Q: The target is a stress-response A/B barrel domain-containing protein from Agaricomycetes, possibly just one domain of it: MGIYHIVLIKFTAGTADEEIERWKEAALGLQEKIPVIKKVEVGKKIPHPFDQGWDNAVIFHFGGVDEMQSYFPHHEHIAYQKAFSSIIQDRLCFDFDVE

The starting binder is a nanobody, numbered sequentially along its chain: QVQLVESGGGLVQAGDSLRLSCAASGRTFSRYWMGWFRQALGKEREFVAVISDNGIMRYYTDSVKGRFTISRDNAKNTVYLQMNSLKPEDTAVYYCARLRQDFWIYLDTDEAGDYWGQGTQVTVSS

Co-folded model of the target and the binder:
Amino acid sequence: MGIYHIVLIKFTAGTADEEIERWKEAALGLQEKIPVIKKVEVGKKIPHPFDQGWDNAVIFHFGGVDEMQSYFPHHEHIAYQKAFSSIIQDRLCFDFDVE
Amino acid sequence: QVQLVESGGGLVQAGDSLRLSCAASGRTFSRYWMGWFRQALGKEREFVAVISDNGIMRYYTDSVKGRFTISRDNAKNTVYLQMNSLKPEDTAVYYCARLRQDFWIYLDTDEAGDYWGQGTQVTVSS
Repeated sequence: MGIYHIVLIKFTAGTADEEIERWKEAALGLQEKIPVIKKVEVGKKIPHPFDQGWDNAVIFHFGGVDEMQSYFPHHEHIAYQKAFSSIIQDRLCFDFDVE
Repeated sequence: QVQLVESGGGLVQAGDSLRLSCAASGRTFSRYWMGWFRQALGKEREFVAVISDNGIMRYYTDSVKGRFTISRDNAKNTVYLQMNSLKPEDTAVYYCARLRQDFWIYLDTDEAGDYWGQGTQVTVSS
């Protein structure tokens, strides 16, 4: 039960694997820094003919819309976005509520 | 190409209300977050309010919370700013913007938006 904030990511061409791993660690670390986040999940892409070139995903779980709403302007979220802005070419955000 | 045109500004007295409108051209208005920003004489442009593409998420700068309301009508490609209980400190040129995906990291700059209107003057006399 709750909100899933799903972010698909395309990395900038030529981004080193080490930088991608730093991104994964930082995304997972948001769970400890921002109390309204119930869980963060980042995994390994399984290639699919319909993935449309998306390179990876991160999933944030929140208790509700108010909690997710407080996450977006949170200073740790903004710092995380700033730290990795150069390696993220594009995002697709999809939010949905799971009963 | 997107054009944004603000309207509804003017000279009012403290305590009055105004409603600003921002008309957007283009077929993709409903897929973007929109924002209102303002710039007082001699100051930097500052964020006033932002609204998500479906209108559900709304954020305000602290000085306007409880007084200003952002809304949108996607059928009319229009964003609104209802400004109640106006104060002289609200005097500024108000700009509408279509926001970049990463706008939060640019919120205190003119890079938060990828398209901007020309602005509409709001003057609040004491």

Which site is in question?

A: On the target, helix residues V65, M68, Q69, F72, H77, I78, Q81, K82 and S85, strand residues D90, R91, C93 and D95, and loop residues W54, P73 and I88. However plausible, every structure and outcome here is computed, not measured. The starting nanobody, for now the current lead, has no reliably modelled pose.

Q: What is the predicted effect on binding of Q101D with I105F, in the binder's CDR3?

A: Negative. The replacements add an acid and an aromatic ring, but without a trustworthy pose, no contact explains the loss.

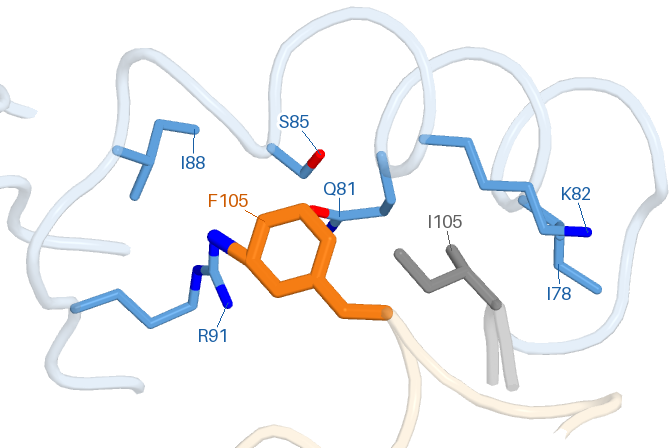
I105F near target Q81, K82 and S85, with the old side chain gray, the new one orange and target residues blue. Each close-up shows one of several predicted models, with close polar atoms joined by dashes; a bond that most other predictions lack is treated as absent in the text.

Q: Is the interaction likely to be reinforced by I56L, in CDR2?

A: No, it is likely left about as is. Leucine just moves a hydrophobic branch, and the docking stays uncertain.

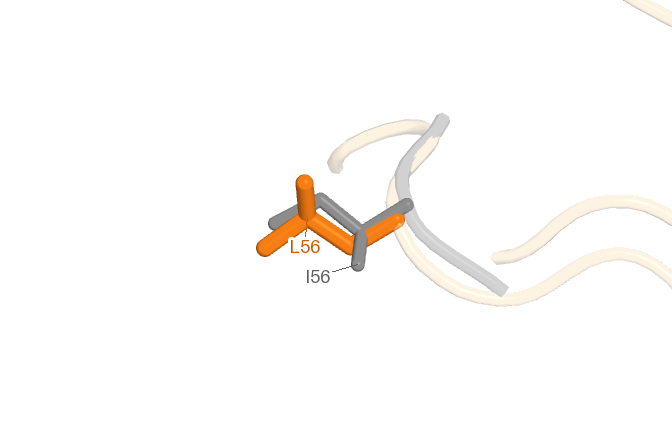
I56L, with no target residue close enough to draw.

Q: Is the mutant combining Y59W in CDR2 with I105L predicted to bind worse than the current lead?

A: Yes, worse. One ring grows and one aliphatic side chain changes shape, but neither can be singled out.

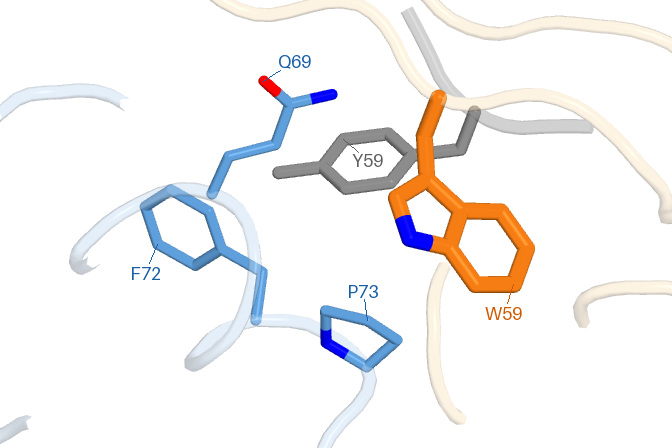
Y59W near target Q69, F72 and P73.

Q: How does Q101T with I105L affect predicted binding?

A: Negatively. Threonine shortens a polar side chain, and no dependable contacts emerge. I105L features in both this loss and the previous one, though never alone.

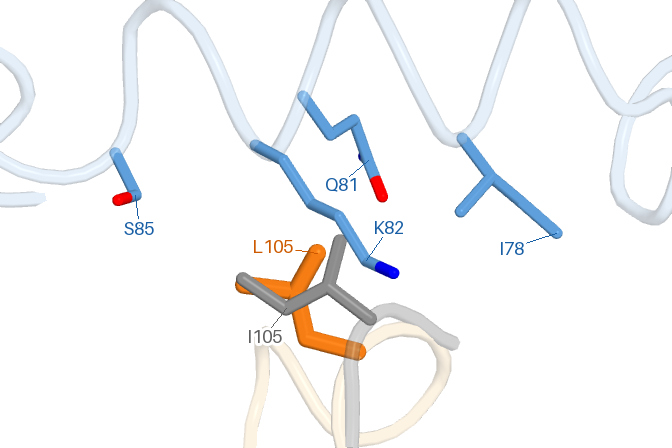
I105L near target I78, Q81, K82 and S85.

Q: Are Y59R and CDR3's D102L together likely to strengthen the interaction?

A: No, they likely undermine it. Both make the binder more positive, but the pose is too uncertain to blame charge.

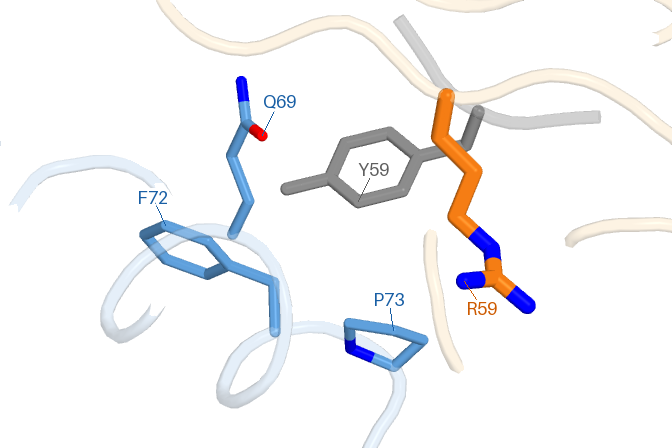
Y59R near target Q69, F72 and P73.

Q: Is Y59D alone expected to bind worse than the current lead?

A: Yes, worse. A small acid displaces a broad ring, which suggests the tyrosine is useful, though no reliable contacts show how.

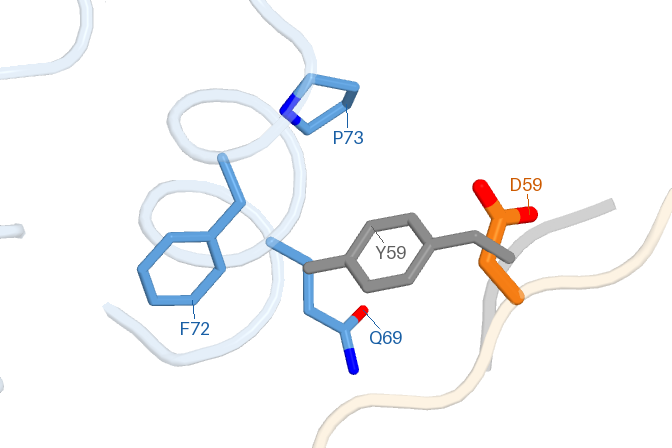
Y59D near target Q69, F72 and P73.

Q: What is the computed effect of A112P with G113A, late in CDR3?

A: Negative. Both restrict the backbone and might hinder a useful loop shape, but there is no firm pose to check.

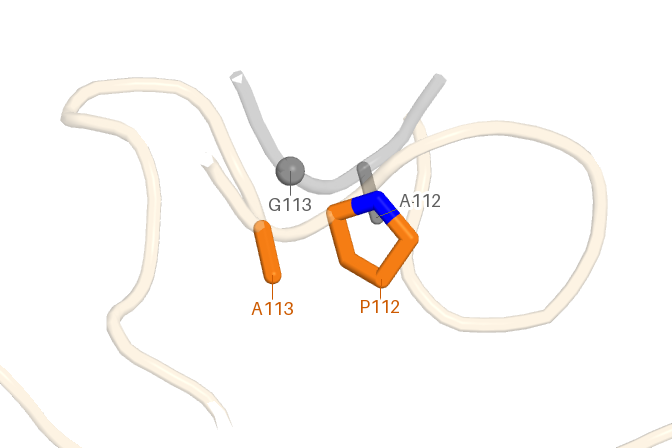
A112P and G113A, with no target residue close enough to draw.

Q: Is R58K, in CDR2, likely to reinforce binding?

A: No, it likely changes little. The side chain stays long and positive, and the binder's placement stays unresolved.

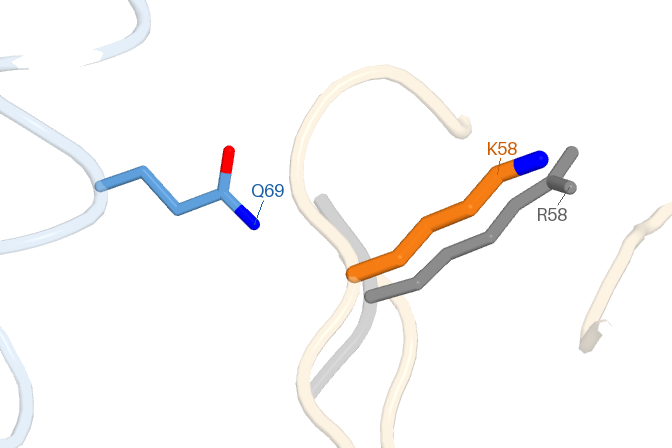
R58K near target Q69.

Q: Does Y59H with Q101D bind worse than the current lead in the predictions?

A: Yes, it does. It has a smaller ring and an extra acid, with no credible contacts to separate their effects.

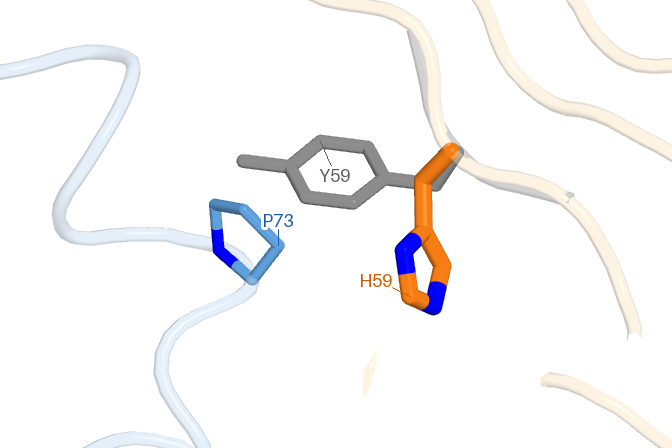
Y59H near target P73, with the old binder laid onto the new pose.

Q: What is the predicted effect of I105H?

A: Negative. A polar ring seems a poor substitute for isoleucine, although the uncertain docking cannot show why.

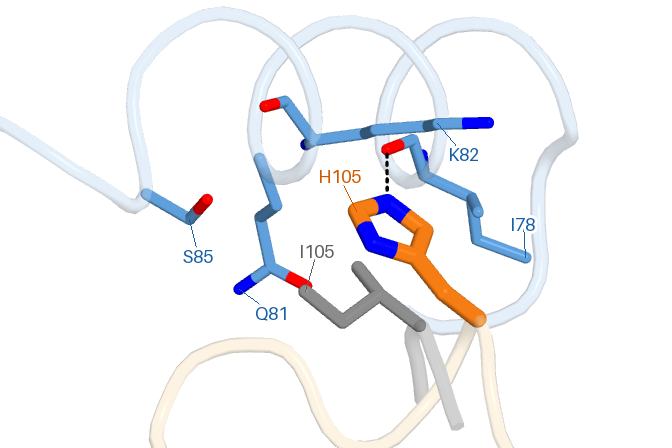
I105H near target I78, Q81, K82 and S85.

Q: Is Y59N likely to strengthen the interaction?

A: No, it likely weakens it, again without a clear pose. Asparagine is neutral, so aspartate's charge was probably not the whole problem; both lack tyrosine's ring and reach.

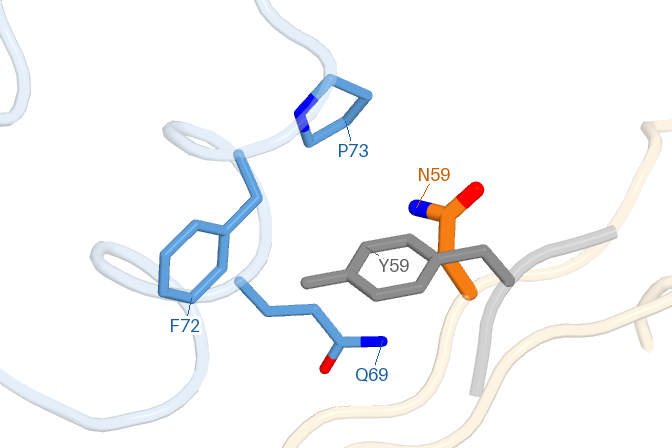
Y59N near target Q69, F72 and P73.

Q: Is the mutant with R58T and Q101F predicted to bind worse than the current lead?

A: No, far better, and it becomes the current lead. A credible pose appears where there was none. The binder's T58 hydrogen-bonds through its backbone to target Q69. Its F101 makes a backbone hydrogen bond to target Q81 and rests against S85, I88 and R91.

A phenyl ring plausibly suits I88 and the hydrocarbon stretch of R91, while a shorter residue at 58 may let CDR2 approach. The replacements arrive together, so neither earns sole credit.

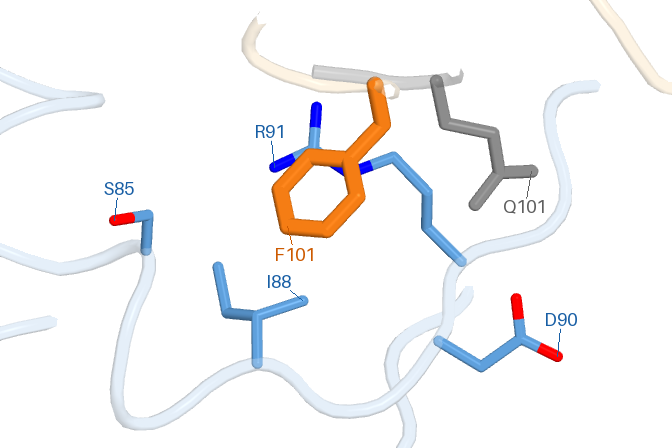
Q101F near target S85, I88, D90 and R91.

Q: On that background, what is the predicted effect of I105F alone?

A: Strongly negative. The binder's I105 nestles against target Q81 and K82, whereas with phenylalanine the pose is no longer reliable. Together with the histidine result, this suggests that a ring fits poorly against this helix.

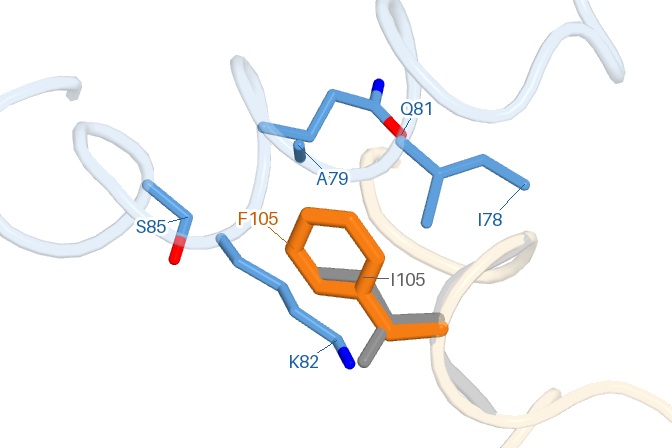
I105F near target I78, Q81, K82 and S85, with the mutant laid onto the earlier design's pose.

Q: Is I56L likely to reinforce the interaction of the current lead?

A: Yes, it likely does, and the replacement is carried forward alongside R58T and Q101F. The binder's I56 only grazes target V65, M68 and Q69, while L56 sits firmly against V65. Branching farther from the backbone may bring leucine's methyl groups to that hydrophobic residue. The same replacement made little difference earlier, perhaps because it needs a settled pose to matter.

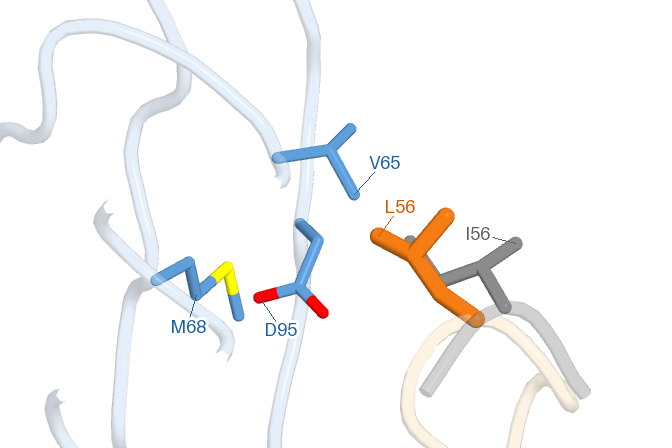
I56L near target V65, M68 and D95.

Q: Is L56V with Y59E expected to bind worse than the current lead?

A: Yes, far worse, and the pose becomes uncertain. In the current lead, L56 touches target V65, while Y59 lies against target Q69 and P73 and hydrogen-bonds to the backbone of Q69. Valine may be too short, and glutamate lacks the ring and hydroxyl. Either could be responsible, though every mutant replacing Y59 fares worse.

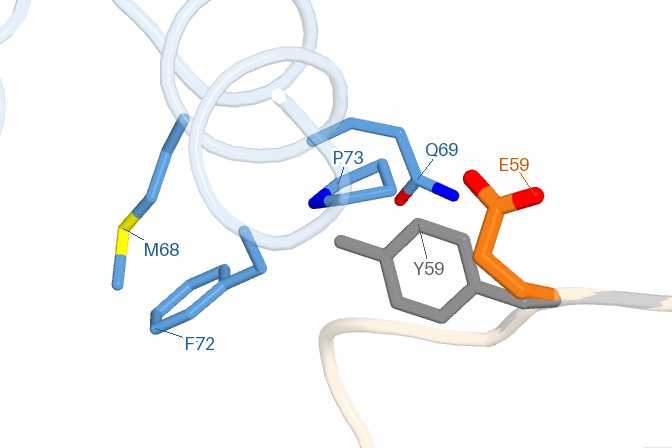
Y59E near target M68, Q69, F72 and P73, with the mutant laid onto the earlier design's pose.

Q: What does F101D do to predicted binding?

A: It lowers it sharply. Aspartate still touches target R91 and gains a salt bridge to it, but sits near the like charge of target D90. The packing against S85 and I88 goes, as does the backbone hydrogen bond to Q81. Elsewhere, the binder's R31 loses its salt bridge to D90 and its hydrogen bond to R91's backbone, and its N54 loses a hydrogen bond to target D95. One new salt bridge apparently cannot repay all that.

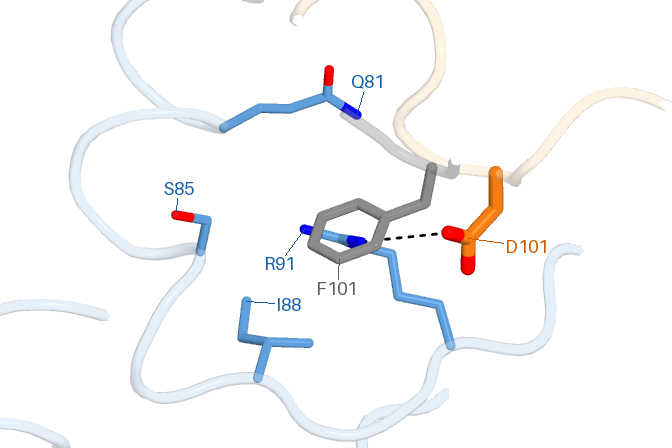
F101D near target Q81, S85, I88 and R91.

Q: Which design is best overall?

A: The one carrying I56L, R58T and Q101F, predicted to bind far better than the start, with moderate confidence in its interface: QVQLVESGGGLVQAGDSLRLSCAASGRTFSRYWMGWFRQALGKEREFVAVISDNGLMTYYTDSVKGRFTISRDNAKNTVYLQMNSLKPEDTAVYYCARLRFDFWIYLDTDEAGDYWGQGTQVTVSS

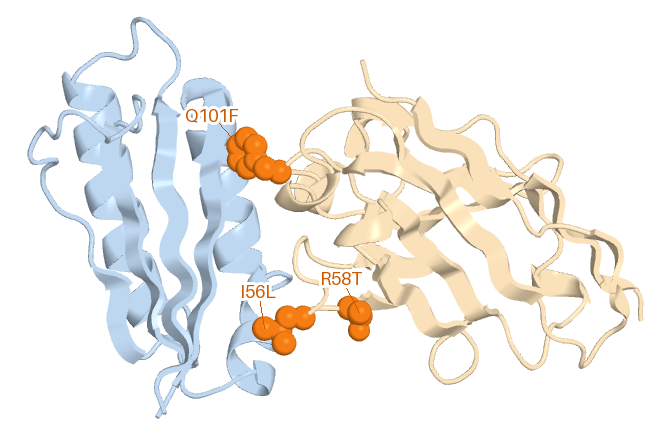
The final complex, with the target pale blue, the binder pale orange and the side chains that differ from the start as orange spheres.

Q: What does this target want from a binder?

A: In CDR3, the predictions favor phenylalanine at 101 against target S85, I88 and R91, and isoleucine at 105 against Q81 and K82. In CDR2, they favor leucine at 56 for target V65, tyrosine at 59 for Q69 and P73, and threonine at 58, though that is only seen together with F101.

Other binder residues support the modelled interface without being varied alone. W33, M57 and W104 surround target F72 with hydrophobic side chains, while R31, N54 and D102 supply polar partners for target D90, D95 and S85, respectively.

The predictions argue against a ring at 105, against exchanging Y59, especially for a small polar residue, and against an acid at 101, where pairing with target R91 also means facing D90.